The target was the iron donor protein CyaY from Pseudomonadota.

Target sequence: MASSDYYEQIEETFEAVEVALESLPDDVDIRGAEGVINATFSNGVVFVFSRQPPTEQLWLATPGGGFHYTWHDDTRTWRDTKSGESFHAFLIEELATHTGLTLIWDDR

Starting nanobody, numbered sequentially along the chain: QVQLQESGGGTVQPGGSLKLSCSAAPESNQTIQYMGWFRQAPGQEREFVAGINWETGKAYYADSVKGRFTISRDNAMNAVYLQMNSVKAEDTAVYYCAALILRRTGGLNEPVYYWGQGTQVTVSS

Computed backbone of the complex, before any changes:
């Protein structure tokens, strides 16, 4: 059973992802169902974001692989469980690599 | 854990045609989100070729293949097909079937990309 803090952080993150993707200069097809966001870009590449309450994680699947993140209160960021890389920075890199698009996070 | 069975590769002359097939065998806790094709030529990164969103049926194509390749699917067989027409030397590559599948465990969905072993397409005069 995940904490209320996890649900708050993951929902804020999912909202921020949708805002960032909707702001792209691309007709990305964004669909939400069953705890995931499916983003299909105009070049046909698909990213999927998933909530993982039992482990209090955020999961991302791209053509580059599967990536798992935990929330770190000291930095207030999601960090990759293997590399320690931030979710925000990694998504910028991954989107550029697979779609050529520049993602800009809403910092408000 | 999900096997993708590819077929149809081989040698074809420039301007010719070839059809690739790929089928998936998802388990009861797995739902296909997307199936398609990527390719990789020697010394190059794997690139997207064509794909289908499984929920909407919408097809997507890389600019380099638009008008020449057609992707289609068979929902009942969990299969995707790539009809390659008017092939060019630049189409020579290993073609990989890809499937994005949601794996349900404990009521939660884990998105996973699965890849076929690849099938060689060689365009040669």
């Amino acid at each position: 059973m995940a904490s209320s803090d996890y649900y708050e952080q993951i929902e804020e993150t999912f909202e921020a992802v949708e805002v960032a993707l909707e702001s792209l200069p691309d007709d990305v097809d964004i669909r939400g169902a069953e705890g995931v966001i499916n983003a299909t870009f105009s070049n046909g590449v698909v990213f999927v974001f998933s909530r993982q309450p039992p482990t209090e994680q955020l999961w991302l699947a791209t053509p580059g692989g599967g990536f798992h993140y935990t929330w770190h209160d000291d930095t207030r960021t999601w960090r990759d469980t293997k590399s320690g890389e931030s979710f925000h920075a990694f998504l910028i890199e991954e989107l550029a690599t697979h779609t050529g698009l520049t993602l800009i996070w809403d910092d408000r | 854990q999900v096997q993708l069975q590819e077929s149809g590769g081989g040698t074809v002359q420039p301007g010719g045609s070839l059809k690739l097939s790929c089928s998936a065998a998802p388990e009861s806790n797995q739902t296909i989100q997307y199936m398609g094709w990527f390719r990789q030529a020697p010394g190059q990164e794997r690139e997207f070729v064509a794909g289908i969103n499984w929920e909407t049926g919408k097809a997507y194509y890389a600019d380099s293949v638009k008008g020449r390749f057609t992707i289609s699917r068979d929902n009942a067989m969990n299969a995707v097909y790539l009809q390659m027409n008017s092939v060019k030397a630049e189409d020579t590559a290993v073609y990989y079937c890809a499937a994005l599948i949601l794996r349900r465990t404990g009521g939660l969905n884990e998105p996973v990309y699965y890849w076929g072993q690849g099938t060689q397409v060689t365009v040669s005069s």

All structures and binding outcomes here were computed predictions, and none was tested by experiment.

The first candidate made the swaps Y34F, L108N and P111T in the starting design and was predicted to bind more weakly. In the binder's CDR1, Tyr34 had hydrogen-bonded to the backbone of target Gly44 and rested on Val46. In CDR3, Leu108 had lain against target Pro53 and Pro54, and Pro111 against target Val48, Ser50 and Ala61. The swaps removed a hydroxyl and made two nonpolar side chains polar, but no reliable pose emerged to show which mattered. The starting design remained the incumbent.

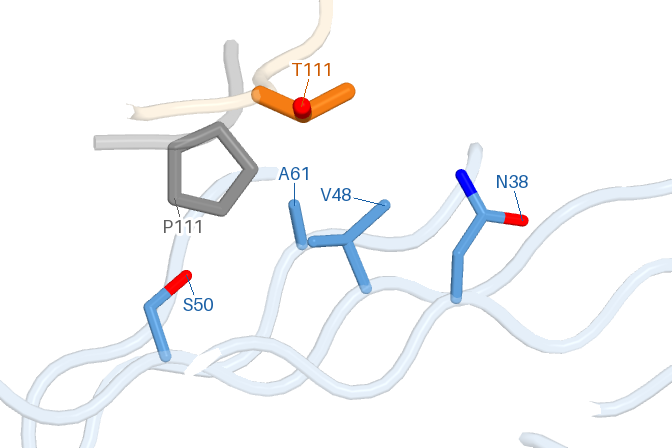
P111T near target Asn38, Val48, Ser50 and Ala61, with the old side chain gray, the new one orange and target residues blue. Only one of the repeated predictions is pictured each time, with dashes for its possible hydrogen bonds; a bond that most other predictions lack is treated as absent in the text.

With E55D, T56E and E110L, the modelled interaction got weaker. In CDR2, Glu55 had only grazed target Arg31, while Thr56 had packed against it; Glu110 in CDR3 had leaned on target Trp59. A glutamate at position 56 could in principle pair with that arginine, but the complex was too uncertain to show such a bond.

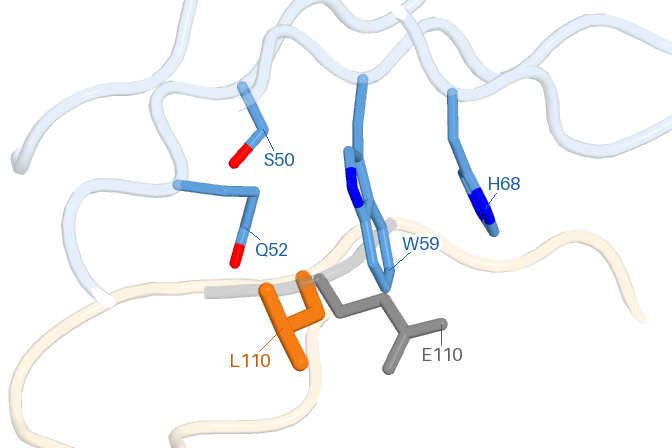
E110L beside target Ser50, Gln52, Trp59 and His68.

Y113N, on its own, came out behind in the prediction. This CDR3 tyrosine had hydrogen-bonded to the backbone of target Val46 while covering Ala61, Thr62 and Pro63. The variant could not be placed with confidence. Asparagine can form hydrogen bonds, but it probably lacked the reach and the broad surface of the ring.

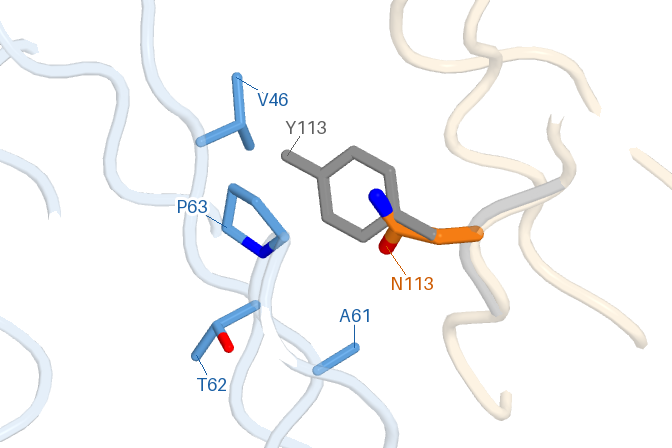
Y113N overlaid on the earlier design's pose, with target Val46, Ala61, Thr62 and Pro63.

Y113W was predicted to diminish binding. Tryptophan kept an aromatic surface at this position, yet gave no dependable pose. Its larger ring system may have fitted poorly against target Ala61, Thr62 and Pro63, and it had no hydroxyl to offer the backbone of target Val46.

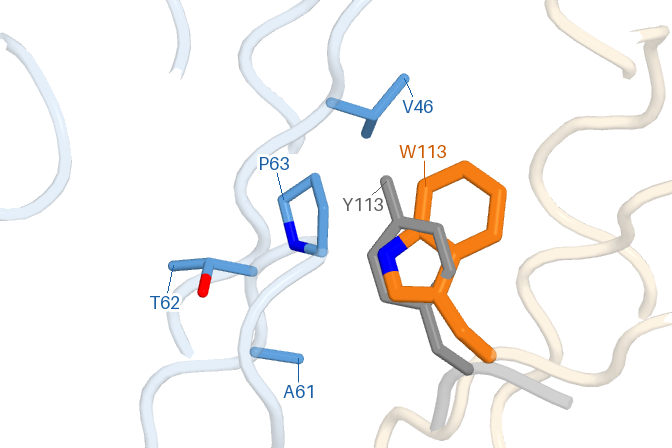
W113 from the Y113W swap among target Val46, Ala61, Thr62 and Pro63.

A candidate combining Y60S, L108W and Y113M fell behind the incumbent in the prediction. Tyr60 in CDR2 had rested on target Thr40 and Gly44, a surface that a small serine would struggle to cover. In CDR3, tryptophan added bulk where Leu108 had met the target's prolines, and methionine removed the ring and hydroxyl of Tyr113. The binding pose was unresolved, and the three effects could not be separated.

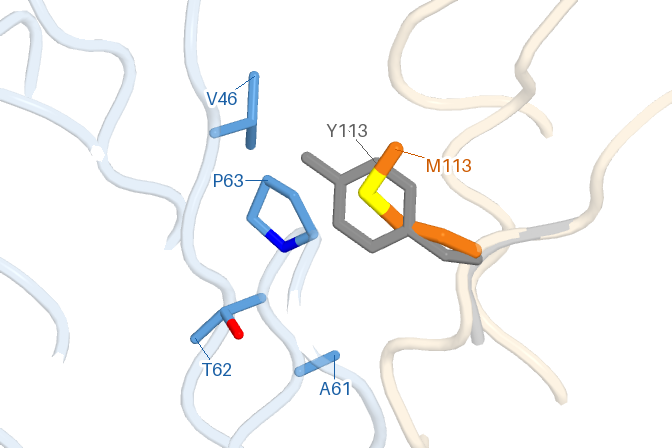
Y113M superimposed on the earlier design's pose, near target Val46, Ala61, Thr62 and Pro63.

The single swap L108P weakened the modelled interaction. The binder's leucine had reached Pro53 and Pro54 in a helical stretch of the target. Proline is also nonpolar, but it has less reach, restricts the backbone and removes an amide hydrogen. It may have distorted CDR3, although there was no trustworthy structure to confirm this.

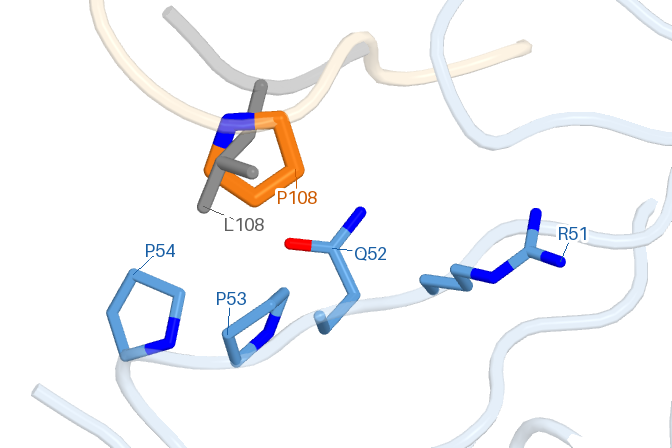
L108P next to target Arg51, Gln52, Pro53 and Pro54.

The E110M candidate was predicted to bind more weakly. Binder Glu110 had packed against Trp59 on a target strand, and methionine is ordinarily a good partner for an aromatic ring. The old contact therefore did not explain the loss, and the new contacts could not be established.

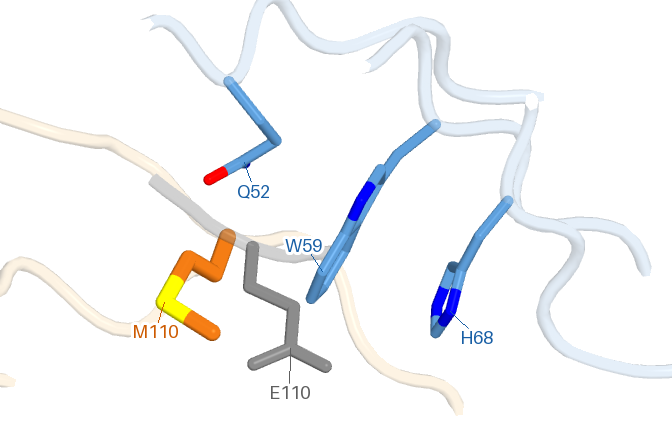
E110M with target Gln52, Trp59 and His68.

Together, E55V, E110V and Y113F were predicted to diminish binding. The valines replaced acidic binder side chains near target Arg31 and Trp59. Phenylalanine preserved the ring at position 113 but could not make a side-chain hydrogen bond to the backbone of target Val46. That loss was a plausible contributor, though with three swaps and an uncertain pose it could not be singled out.

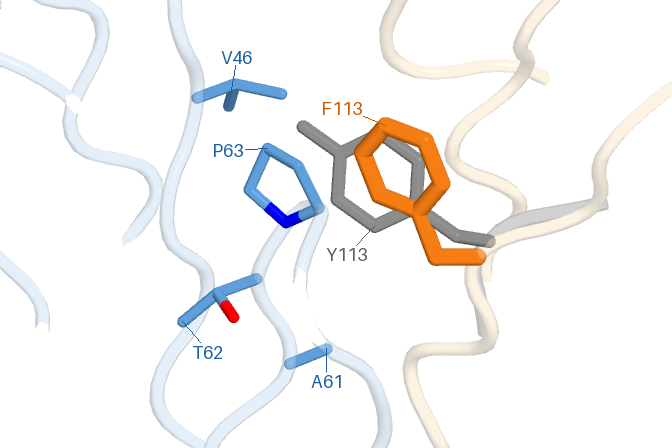
Y113F alongside target Val46, Ala61, Thr62 and Pro63.

Y60V, L108Y and Y113H gave a weaker modelled interaction, leaving the starting design as the incumbent. Valine offered less surface than the tyrosine that had covered target Thr40 and Gly44, while a ring replaced the leucine beside target Pro53 and Pro54. Histidine at 113 was perhaps too short to reproduce the tyrosine's backbone bond. No convincing complex was available to distinguish these possibilities.

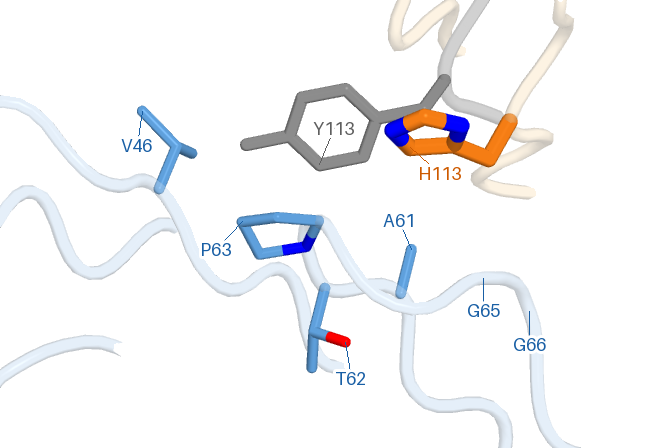
Y113H near target Val46, Ala61, Thr62, Pro63, Gly65 and Gly66.

The N53K candidate was predicted to bind far more tightly and became the incumbent. Asn53 in CDR2 had only brushed target Asn38 and Thr40. The longer lysine formed a salt bridge with target Asp29, and it both hydrogen-bonded to and packed against Thr40. It also brought its positive charge close to target Arg31. The new contacts on these strands apparently outweighed that repulsion, turning a marginal position into an anchor.

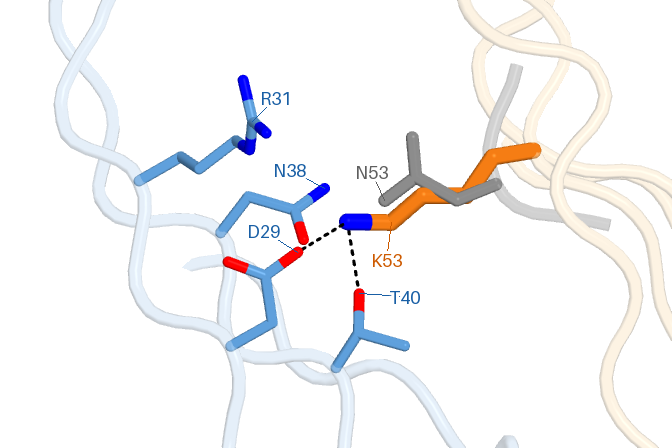
N53K among target Asp29, Arg31, Asn38 and Thr40.

Adding Y60R to the Lys53 design made the modelled interaction much weaker. The binder's tyrosine had lain over target Thr40 and Gly44, where glycine's lack of a side chain lets a ring approach the backbone. Arginine, flexible and charged, was probably a poor substitute on that surface, and the variant had no well-defined pose.

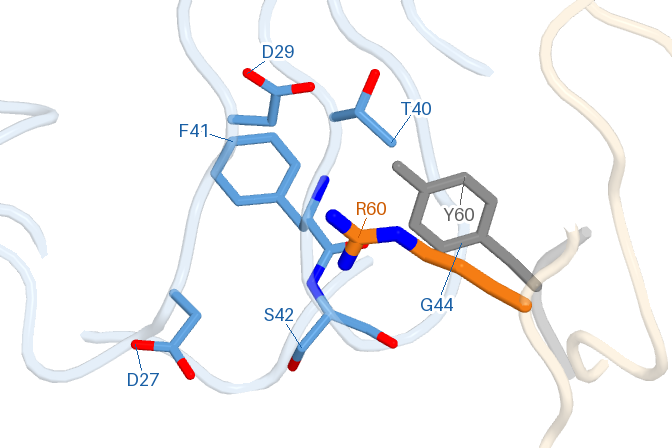
Y60R with target Asp27, Asp29, Thr40, Phe41, Ser42 and Gly44.

The combination of Q33L, N109A and V112S was predicted to boost binding, and all three swaps joined Lys53 in the incumbent. Neither Gln33 in CDR1 nor Val112 in CDR3 had made steady contact; now Leu33 lightly touched target Asn38 and Val48, and Ser112 grazed target Ala61. Ala109 in CDR3 gave up the asparagine's hydrogen bond to the backbone of target Glu34 but kept its own backbone bonds to target Ser50 and Gln52. The asparagine side chain thus seemed dispensable in this setting. These modest changes did not clearly account for the gain, and no one swap could be credited.

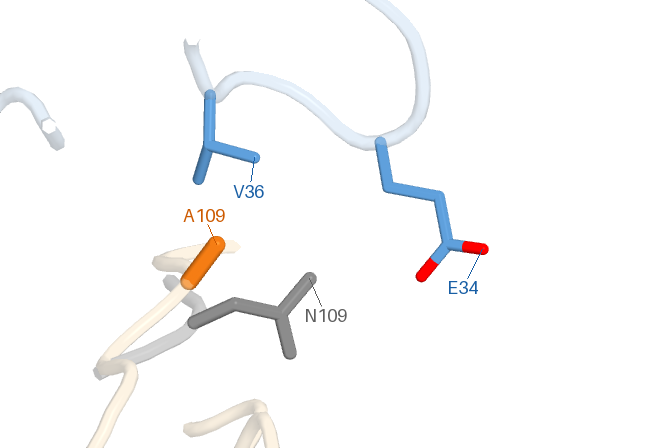
N109A beside target Glu34 and Val36.

A candidate carrying T31R, Y60F and Y113W came out far behind in the prediction. Binder Thr31 in CDR1 had made no lasting contact. Phenylalanine kept the ring that had covered target Thr40 and Gly44, while tryptophan replaced the tyrosine bonded to target Val46. The pose was unreliable. Y113W was a reasonable suspect, having lost ground alone, so the need for the hydroxyl of Tyr60 remained an open question.

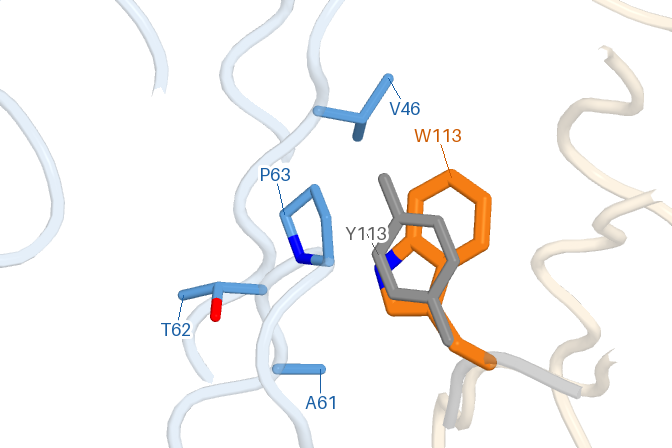
Y113W with target Val46, Ala61, Thr62 and Pro63.

Y60I alone was predicted to diminish binding sharply. The binder's isoleucine still packed against target Gly44 but lost the contact that tyrosine had made with Thr40. Hydrophobic character was apparently not enough: a short, branched side chain seemed unable to span the patch as the flat ring had.

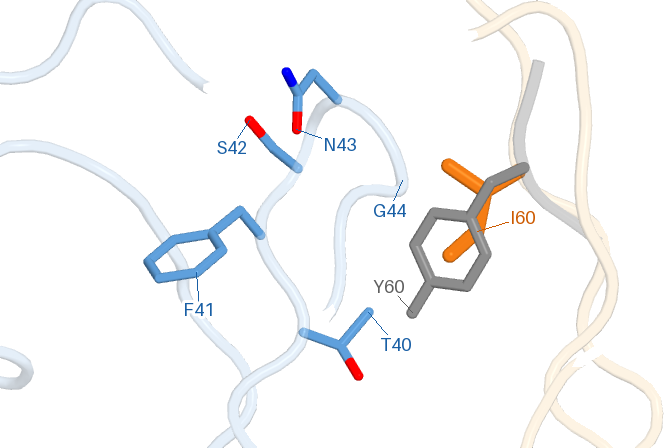
Y60I near target Thr40, Phe41, Ser42, Asn43 and Gly44.

With K53R, the modelled interaction became much weaker. Arginine retained the salt bridge to target Asp29 and the hydrogen bond to Thr40, but it packed against Asp29 and Arg31 instead of Thr40. Elsewhere, binder Tyr34 gained packing against target Gly44. The contacts did not readily explain so large a drop. Possibly the bulkier charged group paid more for lying against target Arg31, or lysine's fit against Thr40 was important.

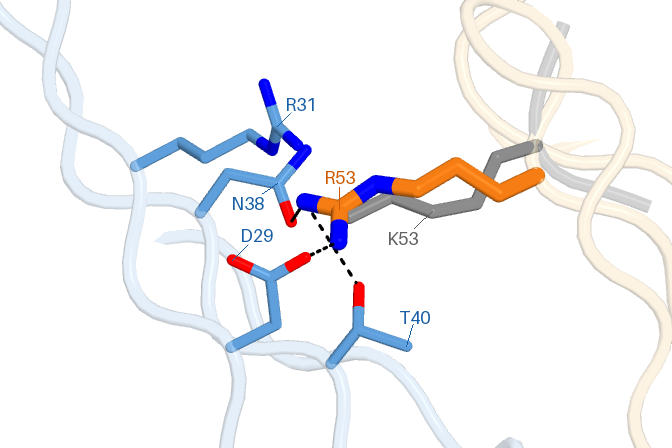
K53R amid target Asp29, Arg31, Asn38 and Thr40.

The candidate with K53F, A109G and Y113L was predicted to bind far more weakly. Phenylalanine could supply neither the salt bridge to target Asp29 nor the hydrogen bond to Thr40, and leucine could not reproduce the tyrosine's bond to target Val46. Glycine may also have loosened the CDR3 backbone that had engaged target Ser50 and Gln52. Without a credible pose or separate swaps, the cost of each was unknown.

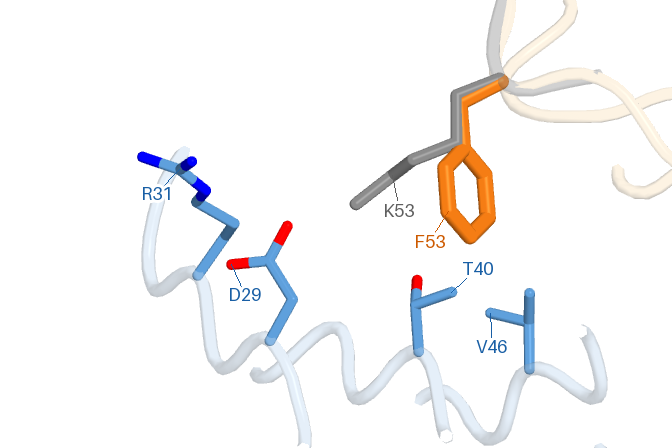
K53F laid onto the earlier design's pose, with target Asp29, Arg31, Thr40 and Val46.

Y60K left the design far behind the incumbent in the prediction. It removed the binder's ring from target Thr40 and Gly44, and no clear binding arrangement emerged. Lysine had suited position 53, where it reached an acidic partner, but its slender chain probably could not provide the broad packing surface needed here.

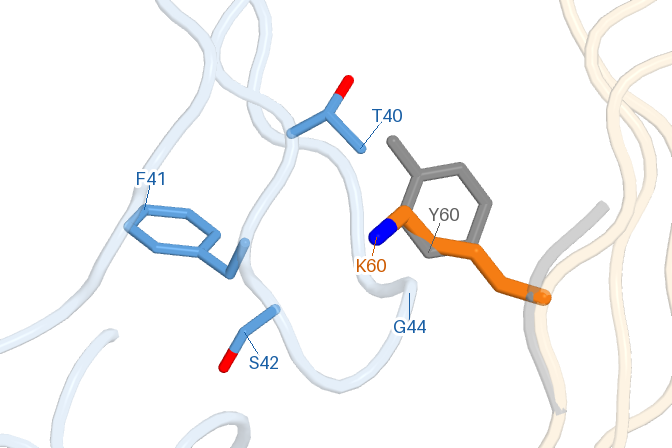
Y60K beside target Thr40, Phe41, Ser42 and Gly44.

Combining A109N, E110L and Y113R greatly weakened the modelled interaction. The first of these CDR3 swaps restored the starting asparagine, the second replaced the glutamate against target Trp59, and the third introduced a charge where tyrosine had covered target Ala61, Thr62 and Pro63. That uncharged patch seemed ill suited to arginine, but the swap was not isolated and the binder's placement was uncertain.

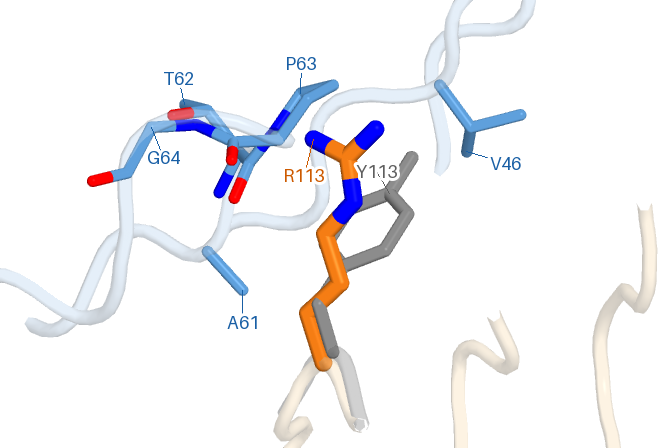
Y113R overlaid on the earlier design's pose, near target Val46, Ala61, Thr62, Pro63 and Gly64.

L108K left predicted binding essentially unchanged, and the incumbent was retained. Binder Leu108 had contacted both Pro53 and Pro54 of the target, whereas lysine kept only Pro54. Its long aliphatic stem may have replaced enough of the leucine's surface while leaving the charge in solvent, without constraining the backbone as proline would.

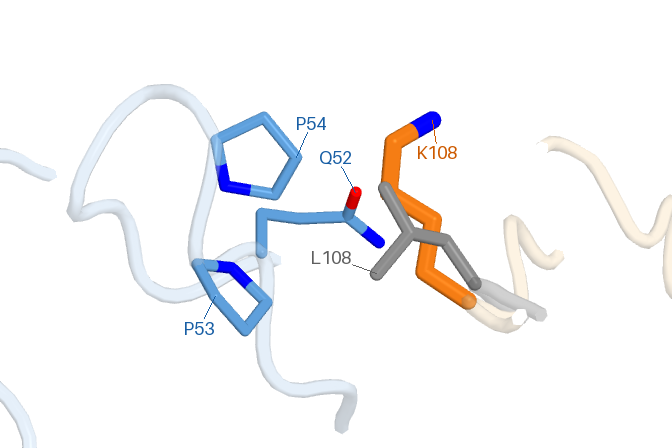
L108K next to target Gln52, Pro53 and Pro54.

The best design overall carried Q33L, N53K, N109A and V112S. It had a confidently modelled interface and was predicted to bind far more tightly than the starting nanobody.

Final sequence: QVQLQESGGGTVQPGGSLKLSCSAAPESNQTILYMGWFRQAPGQEREFVAGIKWETGKAYYADSVKGRFTISRDNAMNAVYLQMNSVKAEDTAVYYCAALILRRTGGLAEPSYYWGQGTQVTVSS

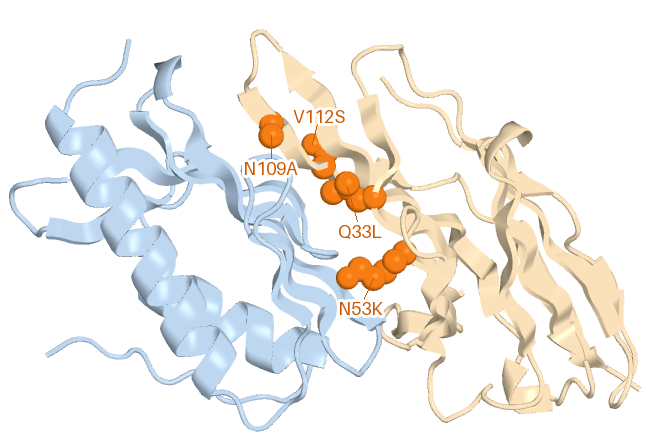
The whole final complex, with the target pale blue, the binder pale orange and the side chains that differ from the start as orange spheres.

Against CyaY, the predictions most clearly favored lysine at binder position 53, reaching target Asp29 and lying against Thr40; even arginine was a poor replacement. They also favored tyrosine at binder position 60, over target Thr40 and Gly44, and at position 113, where it combined a bond to the backbone of target Val46 with packing on Ala61, Thr62 and Pro63. Every candidate that altered either tyrosine fell behind, although phenylalanine was tried only alongside other swaps.

Elsewhere in CDR3, the predictions preferred Glu110 to methionine beside target Trp59 and accepted leucine or lysine at 108. Position 109 held target Ser50 and Gln52 through its backbone, and alanine was favored there in company with Leu33 and Ser112. The remaining modelled interface placed binder Tyr34 on target Gly44 and Val46, Leu100 on target Val46 and Val48, and Pro111 on target Val48, Ser50 and Ala61. From the binder's framework, Phe38 and Trp115 met target Pro63, and Phe48 met target Asn43 and Gly44. None of these supporting binder residues was varied alone, so their individual importance was untested.

Overall, the predictions favored preserving this largely aromatic and nonpolar surface while adding a well-placed charge at a position that had scarcely reached the target. They argued against proline at 108, charged or branched aliphatic replacements at 60, and either a small amide or a larger ring at 113.